# Side-chain substitutions in a minibinder against a DUF4258 protein

The surface covered by the binder ran from an exposed strand edge near the target's amino terminus, across neighbouring aromatic side chains, to an aliphatic patch involving its carboxyl-terminal region. The target was a bacterial DUF4258 domain-containing protein, and the binder was a 74-residue miniprotein that met it with three helices, a strand and connecting loops. All structures and binding effects described here came from computation, not from measurement.

Target sequence: MSKIGVHPRVARRHPEVTPEDVAAAMRGMISYRQRPTGEWLAVGLDGRGRLIELVYQYDEEDDFFFVFHGMTPPSGKTLRELGLER

Starting binder sequence: MLTIKEEMEMEKRGNPRYHRFEVNLEGYNREILGIALAILARAIREGESPRAVRFFAEVAREVLRMVIRELRQQ

Here is the predicted structure of the unmutated complex.
Amino acid sequence: MSKIGVHPRVARRHPEVTPEDVAAAMRGMISYRQRPTGEWLAVGLDGRGRLIELVYQYDEEDDFFFVFHGMTPPSGKTLRELGLER
Amino acid sequence: MLTIKEEMEMEKRGNPRYHRFEVNLEGYNREILGIALAILARAIREGESPRAVRFFAEVAREVLRMVIRELRQQ
Repeated sequence: MSKIGVHPRVARRHPEVTPEDVAAAMRGMISYRQRPTGEWLAVGLDGRGRLIELVYQYDEEDDFFFVFHGMTPPSGKTLRELGLER
Repeated sequence: MLTIKEEMEMEKRGNPRYHRFEVNLEGYNREILGIALAILARAIREGESPRAVRFFAEVAREVLRMVIRELRQQ
């Protein structure tokens, strides 16, 4: 079992994305990449079929994801970075 | 002010400020494909713009690629 921590700023900045939506999108992750600075950028489908843009730190040793950004819909920049749009 | 990595370490130690979940992330691709295909089908049925339909088709294609790769490796 993987562990997911969700920073409270996610819902504060983007009320349409609850911590539960983040957890669902993490389970429904369809694309991801690690940025050169170490954090991960991803897009996942939540339980309502929304695409959620996510940024997280991952601790491989503890199998722990710490999500500190989430918004919907994903930005155009995010979609291009992940190869989901041209 | 704490960095994101410092806050991650606090969360790992059980700081109650953060919402925590335990999830199984394995073997989920086929379920996700079903969701992606349902979204695309609805967009077509409801007459959404060609740009929106094309976008959902691209998402479904990416998920399908992942499912096929996973199944071929079993």

Each mutant was made from, and compared with, the best design so far, called the incumbent. All substitutions were in the binder.

## 1. Glu58 to Gly

When Glu58 to Gly was introduced into the starting design, predicted binding was essentially unchanged. In helix 3, Glu58 had formed a salt bridge with target Arg86. Glycine made no lasting contact, and binder Glu62 also lost touch with target Leu84. The salt bridge apparently contributed little, as is common when water competes for the charges. The starting design remained the incumbent.

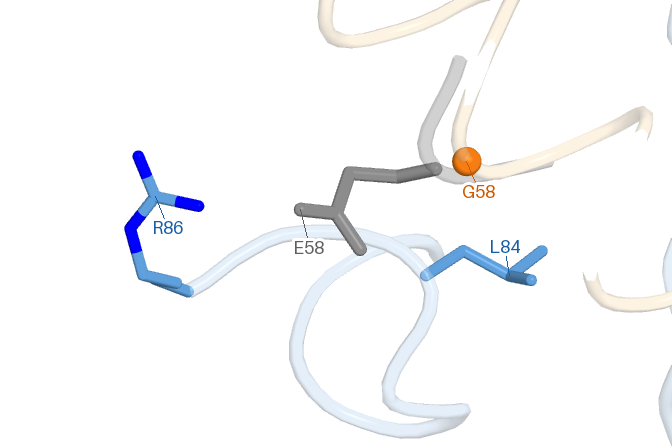
Glu58 to Gly, with the old side chain in gray, the new residue in orange and target Leu84 and Arg86 in blue. Dashes in these pictures mark polar contacts in a single prediction; only those that persist from model to model count as bonds in the text.

## 2. Phe55 to Leu

The predicted affinity conferred by Phe55 to Leu far exceeded that of the incumbent. From helix 3, phenylalanine had rested against target Leu51, Leu79 and Glu85. Leucine kept the leucine neighbours and exchanged Glu85 for target Leu84, while binder Glu58 and Val59 gained contacts with target Leu84 and Ile30, respectively. An aliphatic side chain probably fitted this patch better than a broad, rigid ring, letting the helix settle against it. The substitution was carried forward.

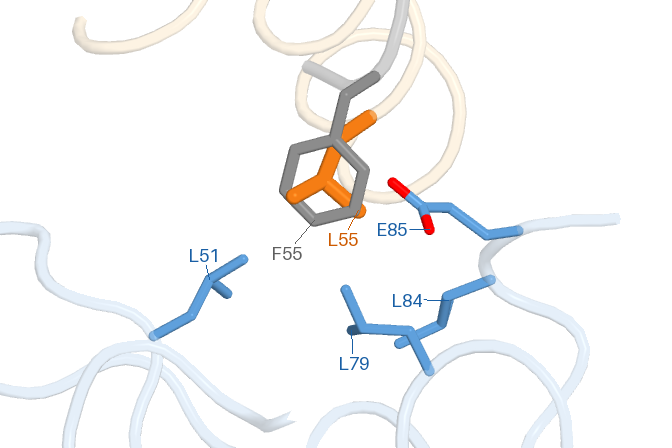
Phe55 to Leu among target Leu51, Leu79, Leu84 and Glu85.

## 3. Val59 to Ile

Modelling Val59 to Ile suggested poorer binding to the target. Both side chains, one turn along helix 3 from Leu55, lay against target Ile30 and Leu51, so the contacts alone did not explain the loss. Valine may already have filled the available space, leaving no room for another carbon. Val59 was retained.

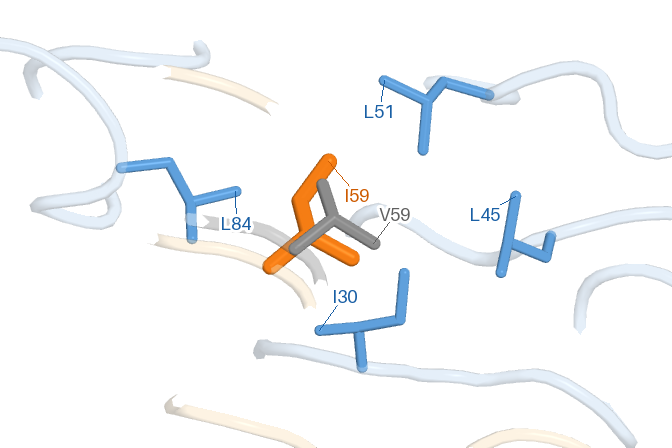
Val59 to Ile beside target Ile30, Leu45, Leu51 and Leu84.

## 4. Glu11 to Ala

The Glu11 to Ala mutant behaved as a greatly improved binder in the predictions. This helix 1 position faced target Phe64 and Phe66 both before and after the change. A carboxylate is costly to strip of water against nonpolar rings, and alanine plausibly covered them without that penalty. Elsewhere, binder Arg17 and Glu22 gained contacts with target Pro8 and Lys3, respectively, while binder Lys5 drew away from target Gln57. This mutant became the incumbent.

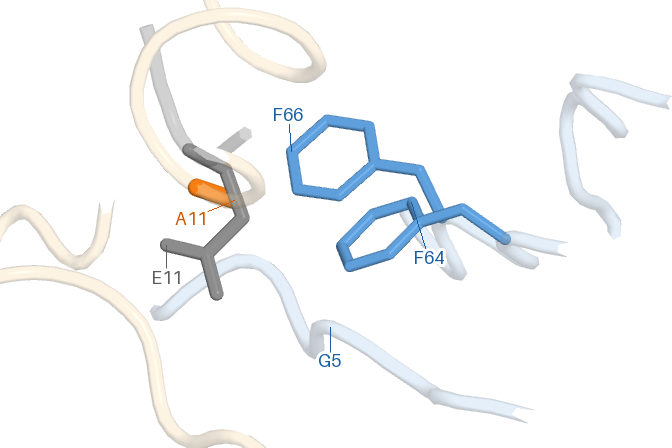
Glu11 to Ala with target Gly5, Phe64 and Phe66.

## 5. Arg17 to Leu

When Arg17 to Leu was introduced, computed binding stayed about the same. The arginine, in the loop after helix 1, had leaned on target Pro8, which leucine only grazed. That contact seemed to matter little, and a more hydrophobic side chain brought no evident benefit. Arg17 stayed.

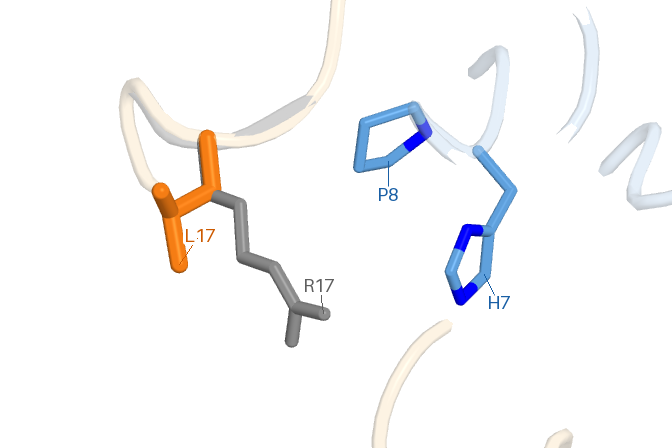
Arg17 to Leu near target His7 and Pro8.

## 6. Ala11 to Leu and Phe56 to Asp

The affinity predicted for Ala11 to Leu with Phe56 to Asp trailed far behind that of the incumbent. Leu11 still met target Phe64 and Phe66 and also reached target Gly5. In helix 3, Phe56 had brushed target Leu51, whereas aspartate found no stable partner. Binder Met8 lost contact with target Gln57, as did binder Arg17 with target Pro8.

Leucine may have crowded the aromatic patch, or aspartate may have disturbed nonpolar packing around helix 3. The effects could not be separated, and neither substitution was kept.

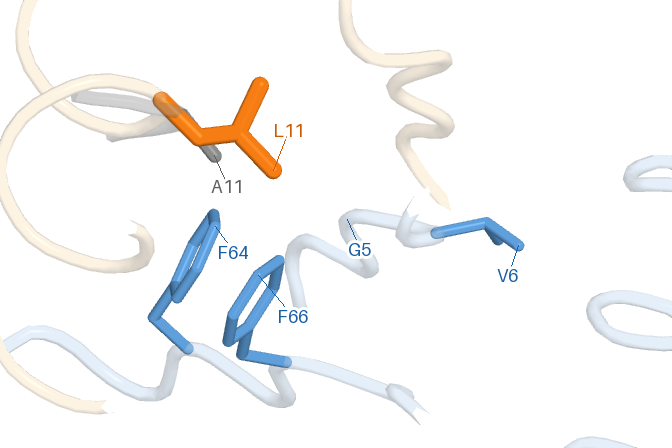
Ala11 to Leu with target Gly5, Val6, Phe64 and Phe66.

## 7. Ile39 to Arg and Glu62 to Lys

Modelling Ile39 to Arg with Glu62 to Lys suggested better binding. In helix 2, Ile39 had sat against target Gly49, which arginine only skimmed. In helix 3, Glu62 had scarcely reached target Ile30 and Leu84, whereas lysine lay against Leu84. Binder Ile35 also gained contacts with target Leu45 and Gly47.

The hydrocarbon stem of lysine, or a reseating of helix 2, could have supplied the gain, but neither substitution was tested alone. Both were carried forward.

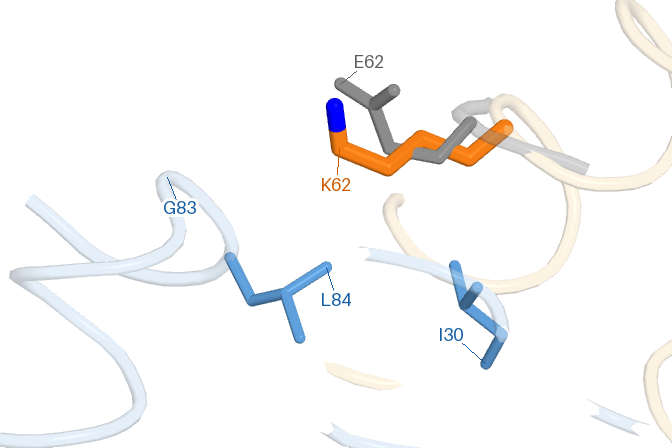
Glu62 to Lys near target Ile30, Gly83 and Leu84.

## 8. Leu25 to Phe

The Leu25 to Phe mutant was predicted to bind about as well as the incumbent. From the loop after the binder's strand, leucine had touched target Ser2, Arg27 and Phe65. Phenylalanine kept these and added target Met26, while binder Glu22 parted from target Lys3. The site apparently had room for a ring without rewarding it, and Leu25 stayed.

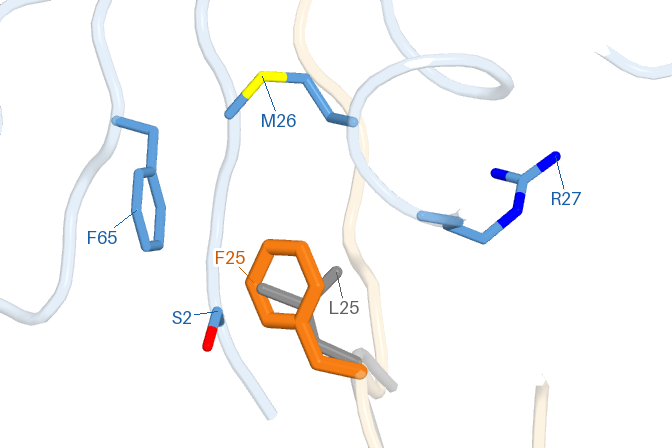
Leu25 to Phe among target Ser2, Met26, Arg27 and Phe65.

## 9. Glu31 to Trp

Introducing Glu31 to Trp left predicted binding essentially unchanged. The helix 2 glutamate had made no persistent target contact, whereas tryptophan reached target Gly47. Binder Leu25 gained target Met26, but binder Val23 lost its packing against target Ser2 and Arg27, and binder Arg20 approached the similarly charged target Lys3. Gains and losses may have cancelled, and the incumbent stood.

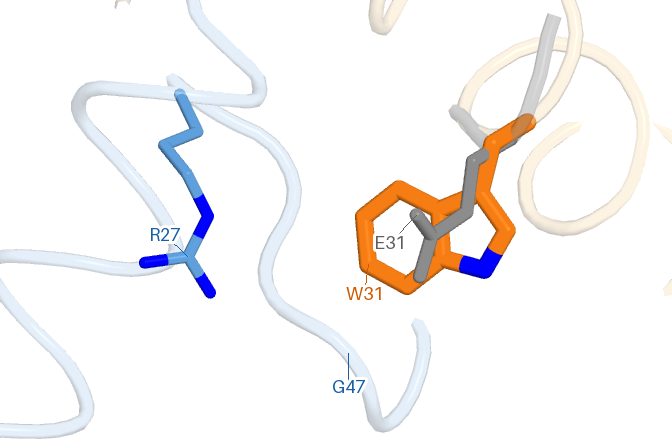
Glu31 to Trp with target Arg27 and Gly47.

## 10. His19 to Ala and Glu22 to Asp

The computed affinity conferred by His19 to Ala with Glu22 to Asp roughly equalled that of the incumbent. Both positions lay in the binder's strand. Alanine preserved the backbone hydrogen bond to target Val6 and the contact with target Pro19, while Asp22 replaced simple packing against target Lys3 with a salt bridge. Strands pair through their main chains, which probably explained why the histidine ring could be spared. Neither substitution was kept.

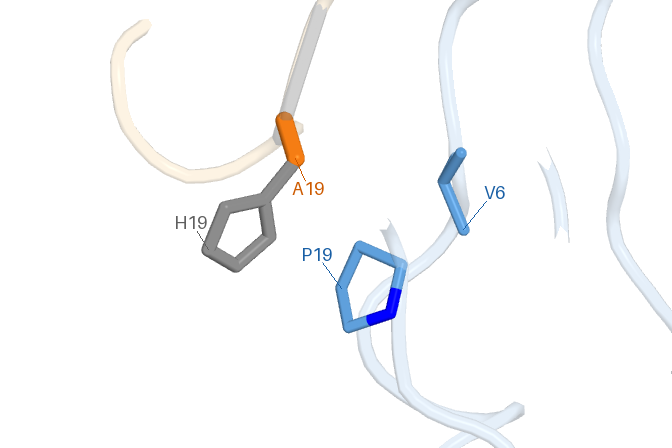
His19 to Ala beside target Val6 and Pro19.

## 11. Glu58 to Arg

Modelling Glu58 to Arg suggested unchanged binding. Either side chain rested on target Leu84, although binder Lys62, a turn further along helix 3, moved from that leucine to target Ser31. Together with the earlier glycine mutant, this charge reversal implied that position 58 had little preference for charge. Glu58 remained.

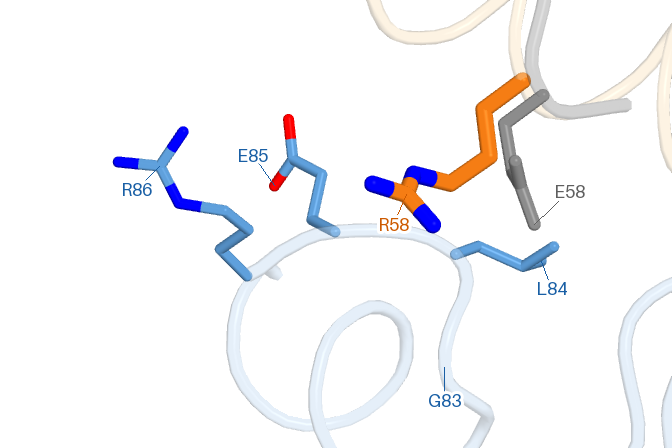
Glu58 to Arg near target Gly83, Leu84, Glu85 and Arg86.

## 12. Tyr28 to Asp

The Tyr28 to Asp mutant behaved as the incumbent's equivalent in the predictions. The helix 2 tyrosine had covered target Arg27 and Gly28, and aspartate engaged neither. Binder Val23 and Ile35 lost packing against target Ser2 and Gly47, respectively, while binder Leu25 gained target Met26. The ring thus seemed dispensable despite its place in the interface, but the incumbent stood.

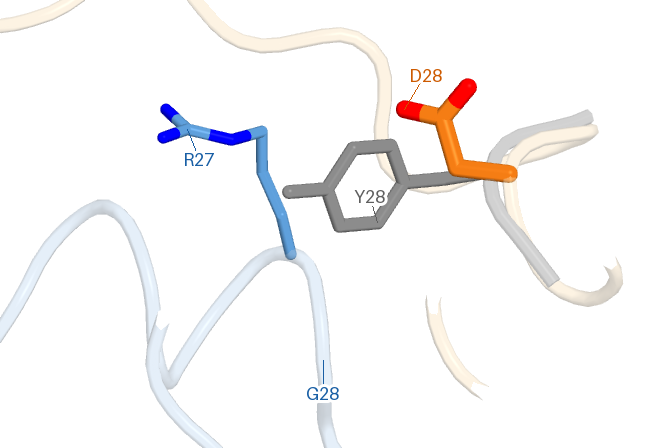
Tyr28 to Asp with target Arg27 and Gly28.

## 13. Met8 to Gln and Leu55 to Met

When Met8 to Gln and Leu55 to Met were introduced together, expected binding hardly changed. In helix 1, Gln8 kept methionine's contacts with target Phe64 and Phe66 but not those with Gln57 and Asp59. Met55 held target Leu51 and Leu79 and exchanged Leu84 for Glu85. Elsewhere, binder Leu25 gained target Met26, binder Val23 lost target Arg27, and binder Arg51 neared the like charge of target Arg80.

Met55 had the same partners as the original phenylalanine, suggesting that side-chain shape mattered more there than reaching target Leu84, although compensation by Gln8 could not be excluded. The pair was not retained.

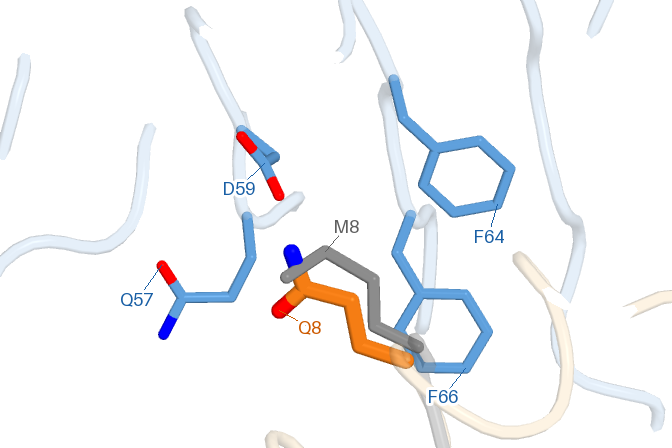
Met8 to Gln among target Gln57, Asp59, Phe64 and Phe66.

## 14. His19 to Val and Tyr28 to Asp

The affinity predicted for His19 to Val with Tyr28 to Asp was level with the incumbent's. Valine, which suits strands, maintained the main-chain bond to target Val6 and the contact with target Pro19. Asp28 again gave up target Arg27 and Gly28, while binder Leu25 gained target Met26 and binder Val23 lost packing against target Ser2. This agreed with the tolerance already seen at both positions, and neither substitution was adopted.

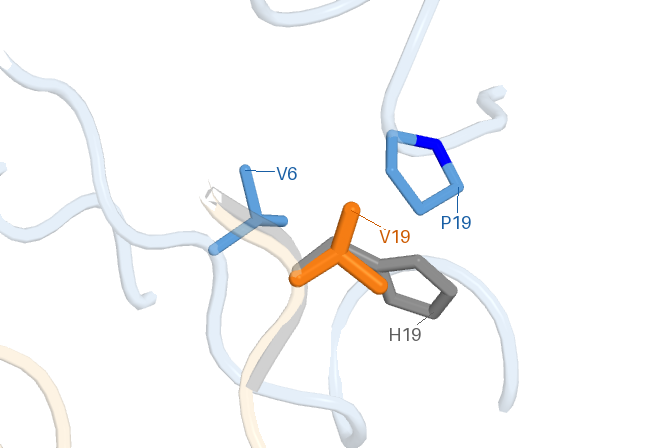
His19 to Val beside target Val6 and Pro19.

## 15. Tyr18 to Phe

Modelling Tyr18 to Phe suggested no appreciable change in binding. In the loop before the binder's strand, either ring nestled against target His7, Pro8 and Phe66. The hydroxyl therefore appeared unnecessary, although the need for the ring itself went untested. Tyr18 stayed.

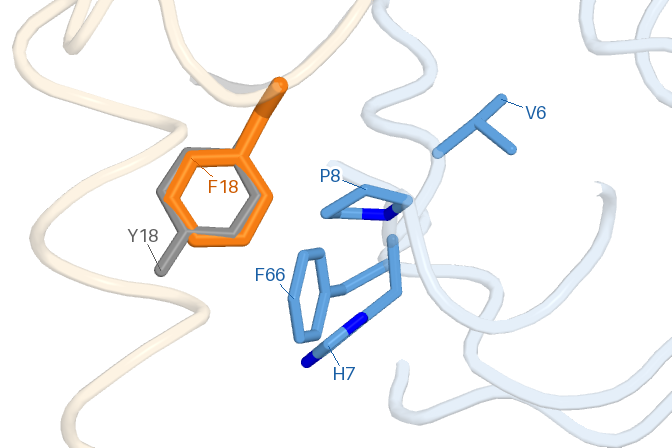
Tyr18 to Phe with target Val6, His7, Pro8 and Phe66.

## 16. Lys12 to Tyr

The Lys12 to Tyr mutant was computed to be a binder equivalent to the incumbent. Tyrosine preserved this helix 1 position's packing against target Asp62 and Phe64 but gave up salt bridges to target Asp59 and Asp62. Meanwhile, binder Glu9 no longer lay close to the like charge of target Asp59. That relief may have offset the loss, or the bridges may have been worth little. Lys12 was retained.

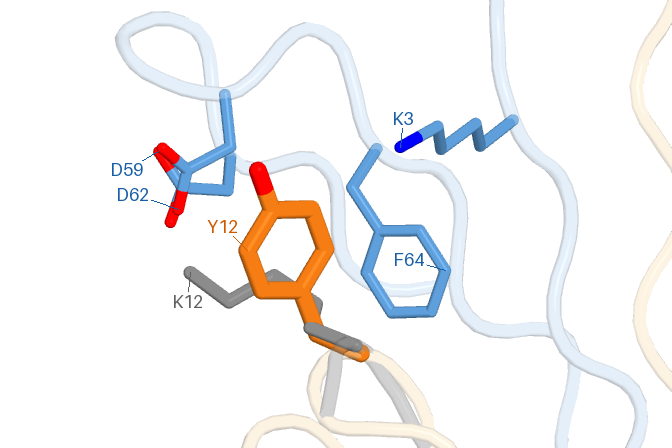
Lys12 to Tyr near target Lys3, Asp59, Asp62 and Phe64.

## 17. Leu25 to Tyr

When Leu25 to Tyr was introduced, predicted binding was much as before. The loop tyrosine stayed against target Arg27 and formed a hydrogen bond to the backbone of target Met26, but lost leucine's contacts with target Ser2 and Phe65. Binder Glu22 and Val23 also lost packing against target Lys3 and Ser2, respectively. The new bond seemingly did no more than compensate, and Leu25 remained.

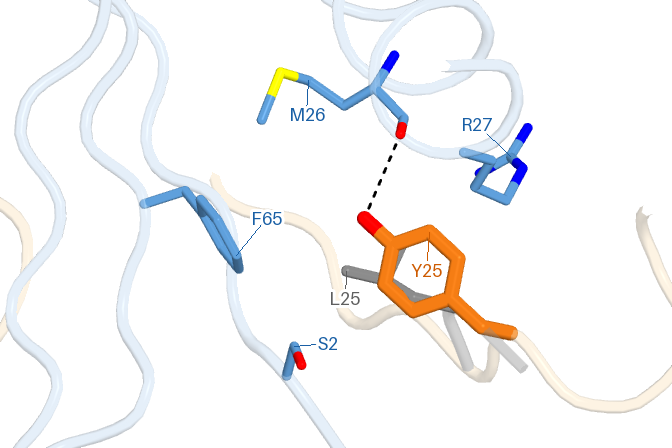
Leu25 to Tyr among target Ser2, Met26, Arg27 and Phe65.

## 18. Glu22 to Asp

The modelled affinity conferred by Glu22 to Asp alone about equalled that of the incumbent. Glutamate had lain along target Lys3, whereas the shorter side chain formed a salt bridge with it and touched target Met1. Binder Ile35 lost target Gly47. As in mutant 10, an ion pair from this strand position brought no evident gain, perhaps because water competed for it. Glu22 stayed.

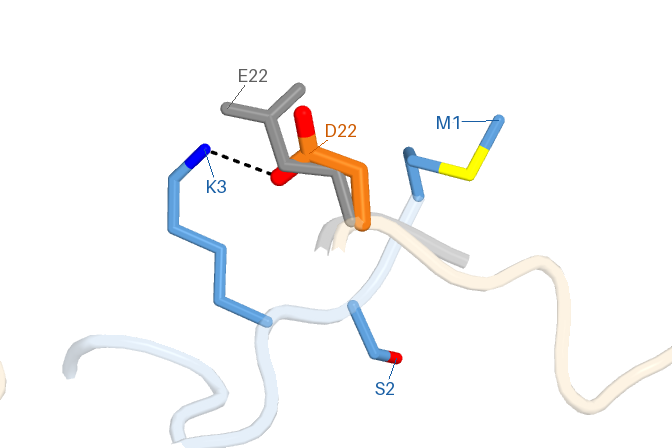
Glu22 to Asp beside target Met1, Ser2 and Lys3.

## 19. Lys5 to His and Arg39 to Tyr

Modelling Lys5 to His with Arg39 to Tyr suggested far poorer binding. In helix 1, histidine lost lysine's glancing contact with target Gln57. In helix 2, where arginine had only skimmed target Gly49, tyrosine lay against target Arg48 and Gly49 and hydrogen-bonded to the Arg48 backbone. However, binder Met8 and Phe56 lost target Gln57 and Leu51, respectively.

The local gains may have come at the expense of the binder's overall seating, but the contacts did not reveal which substitution was responsible. Both were discarded.

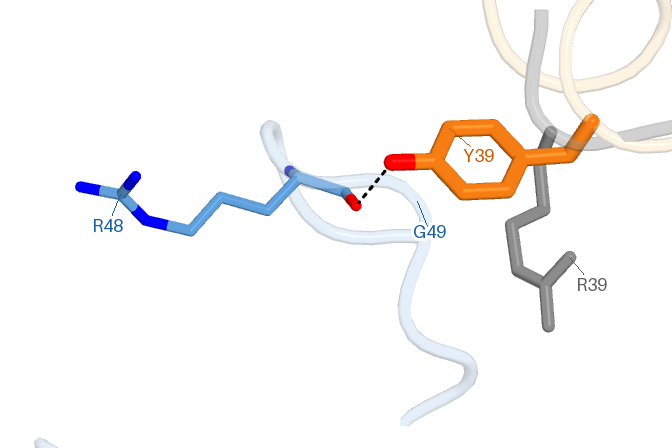
Arg39 to Tyr with target Arg48 and Gly49.

## The final design and the target's preferences

The best design was mutant 7, which carried Glu11 to Ala, Ile39 to Arg, Phe55 to Leu and Glu62 to Lys. It was predicted to bind far better than the starting design, and its interface was modelled with confidence.

Final binder sequence: MLTIKEEMEMAKRGNPRYHRFEVNLEGYNREILGIALARLARAIREGESPRAVRLFAEVARKVLRMVIRELRQQ

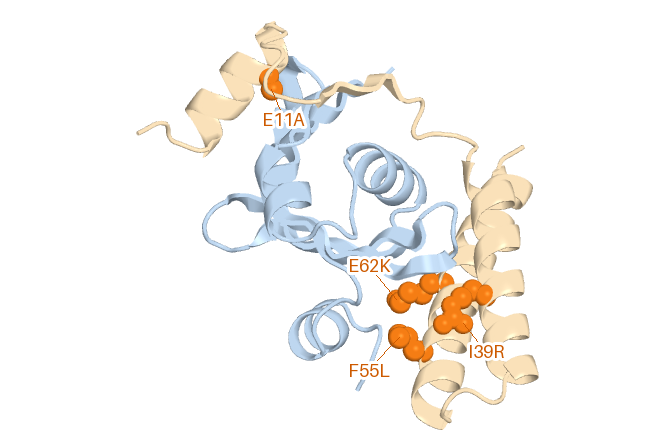
The final complex, with the target in pale blue, the binder in pale orange and the side chains that differ from the start as orange spheres.

The predictions favored a close nonpolar fit at two patches. Over target Phe64 and Phe66, a region covered by binder Ile4, Met8 and Tyr18, they strongly preferred small, uncharged alanine to glutamate at position 11. At the patch formed by target Ile30, Leu51, Leu79 and Leu84, they preferred leucine to phenylalanine at binder position 55 and valine to isoleucine at 59. Arg39 and Lys62 were favored as a pair. Along the target's strand edge, binder residues 19, 21 and 23 supplied backbone pairing, and position 19 accepted several side chains.

The predictions argued against extra bulk at binder positions 55 and 59, and against combining Leu11 with Asp56 or His5 with Tyr39. They were largely indifferent to salt bridges from positions 12, 22 and 58 and to added rings at 25 and 31. Overall, they favored keeping the strand paired and sizing nonpolar side chains to the two patches over simply adding contacts.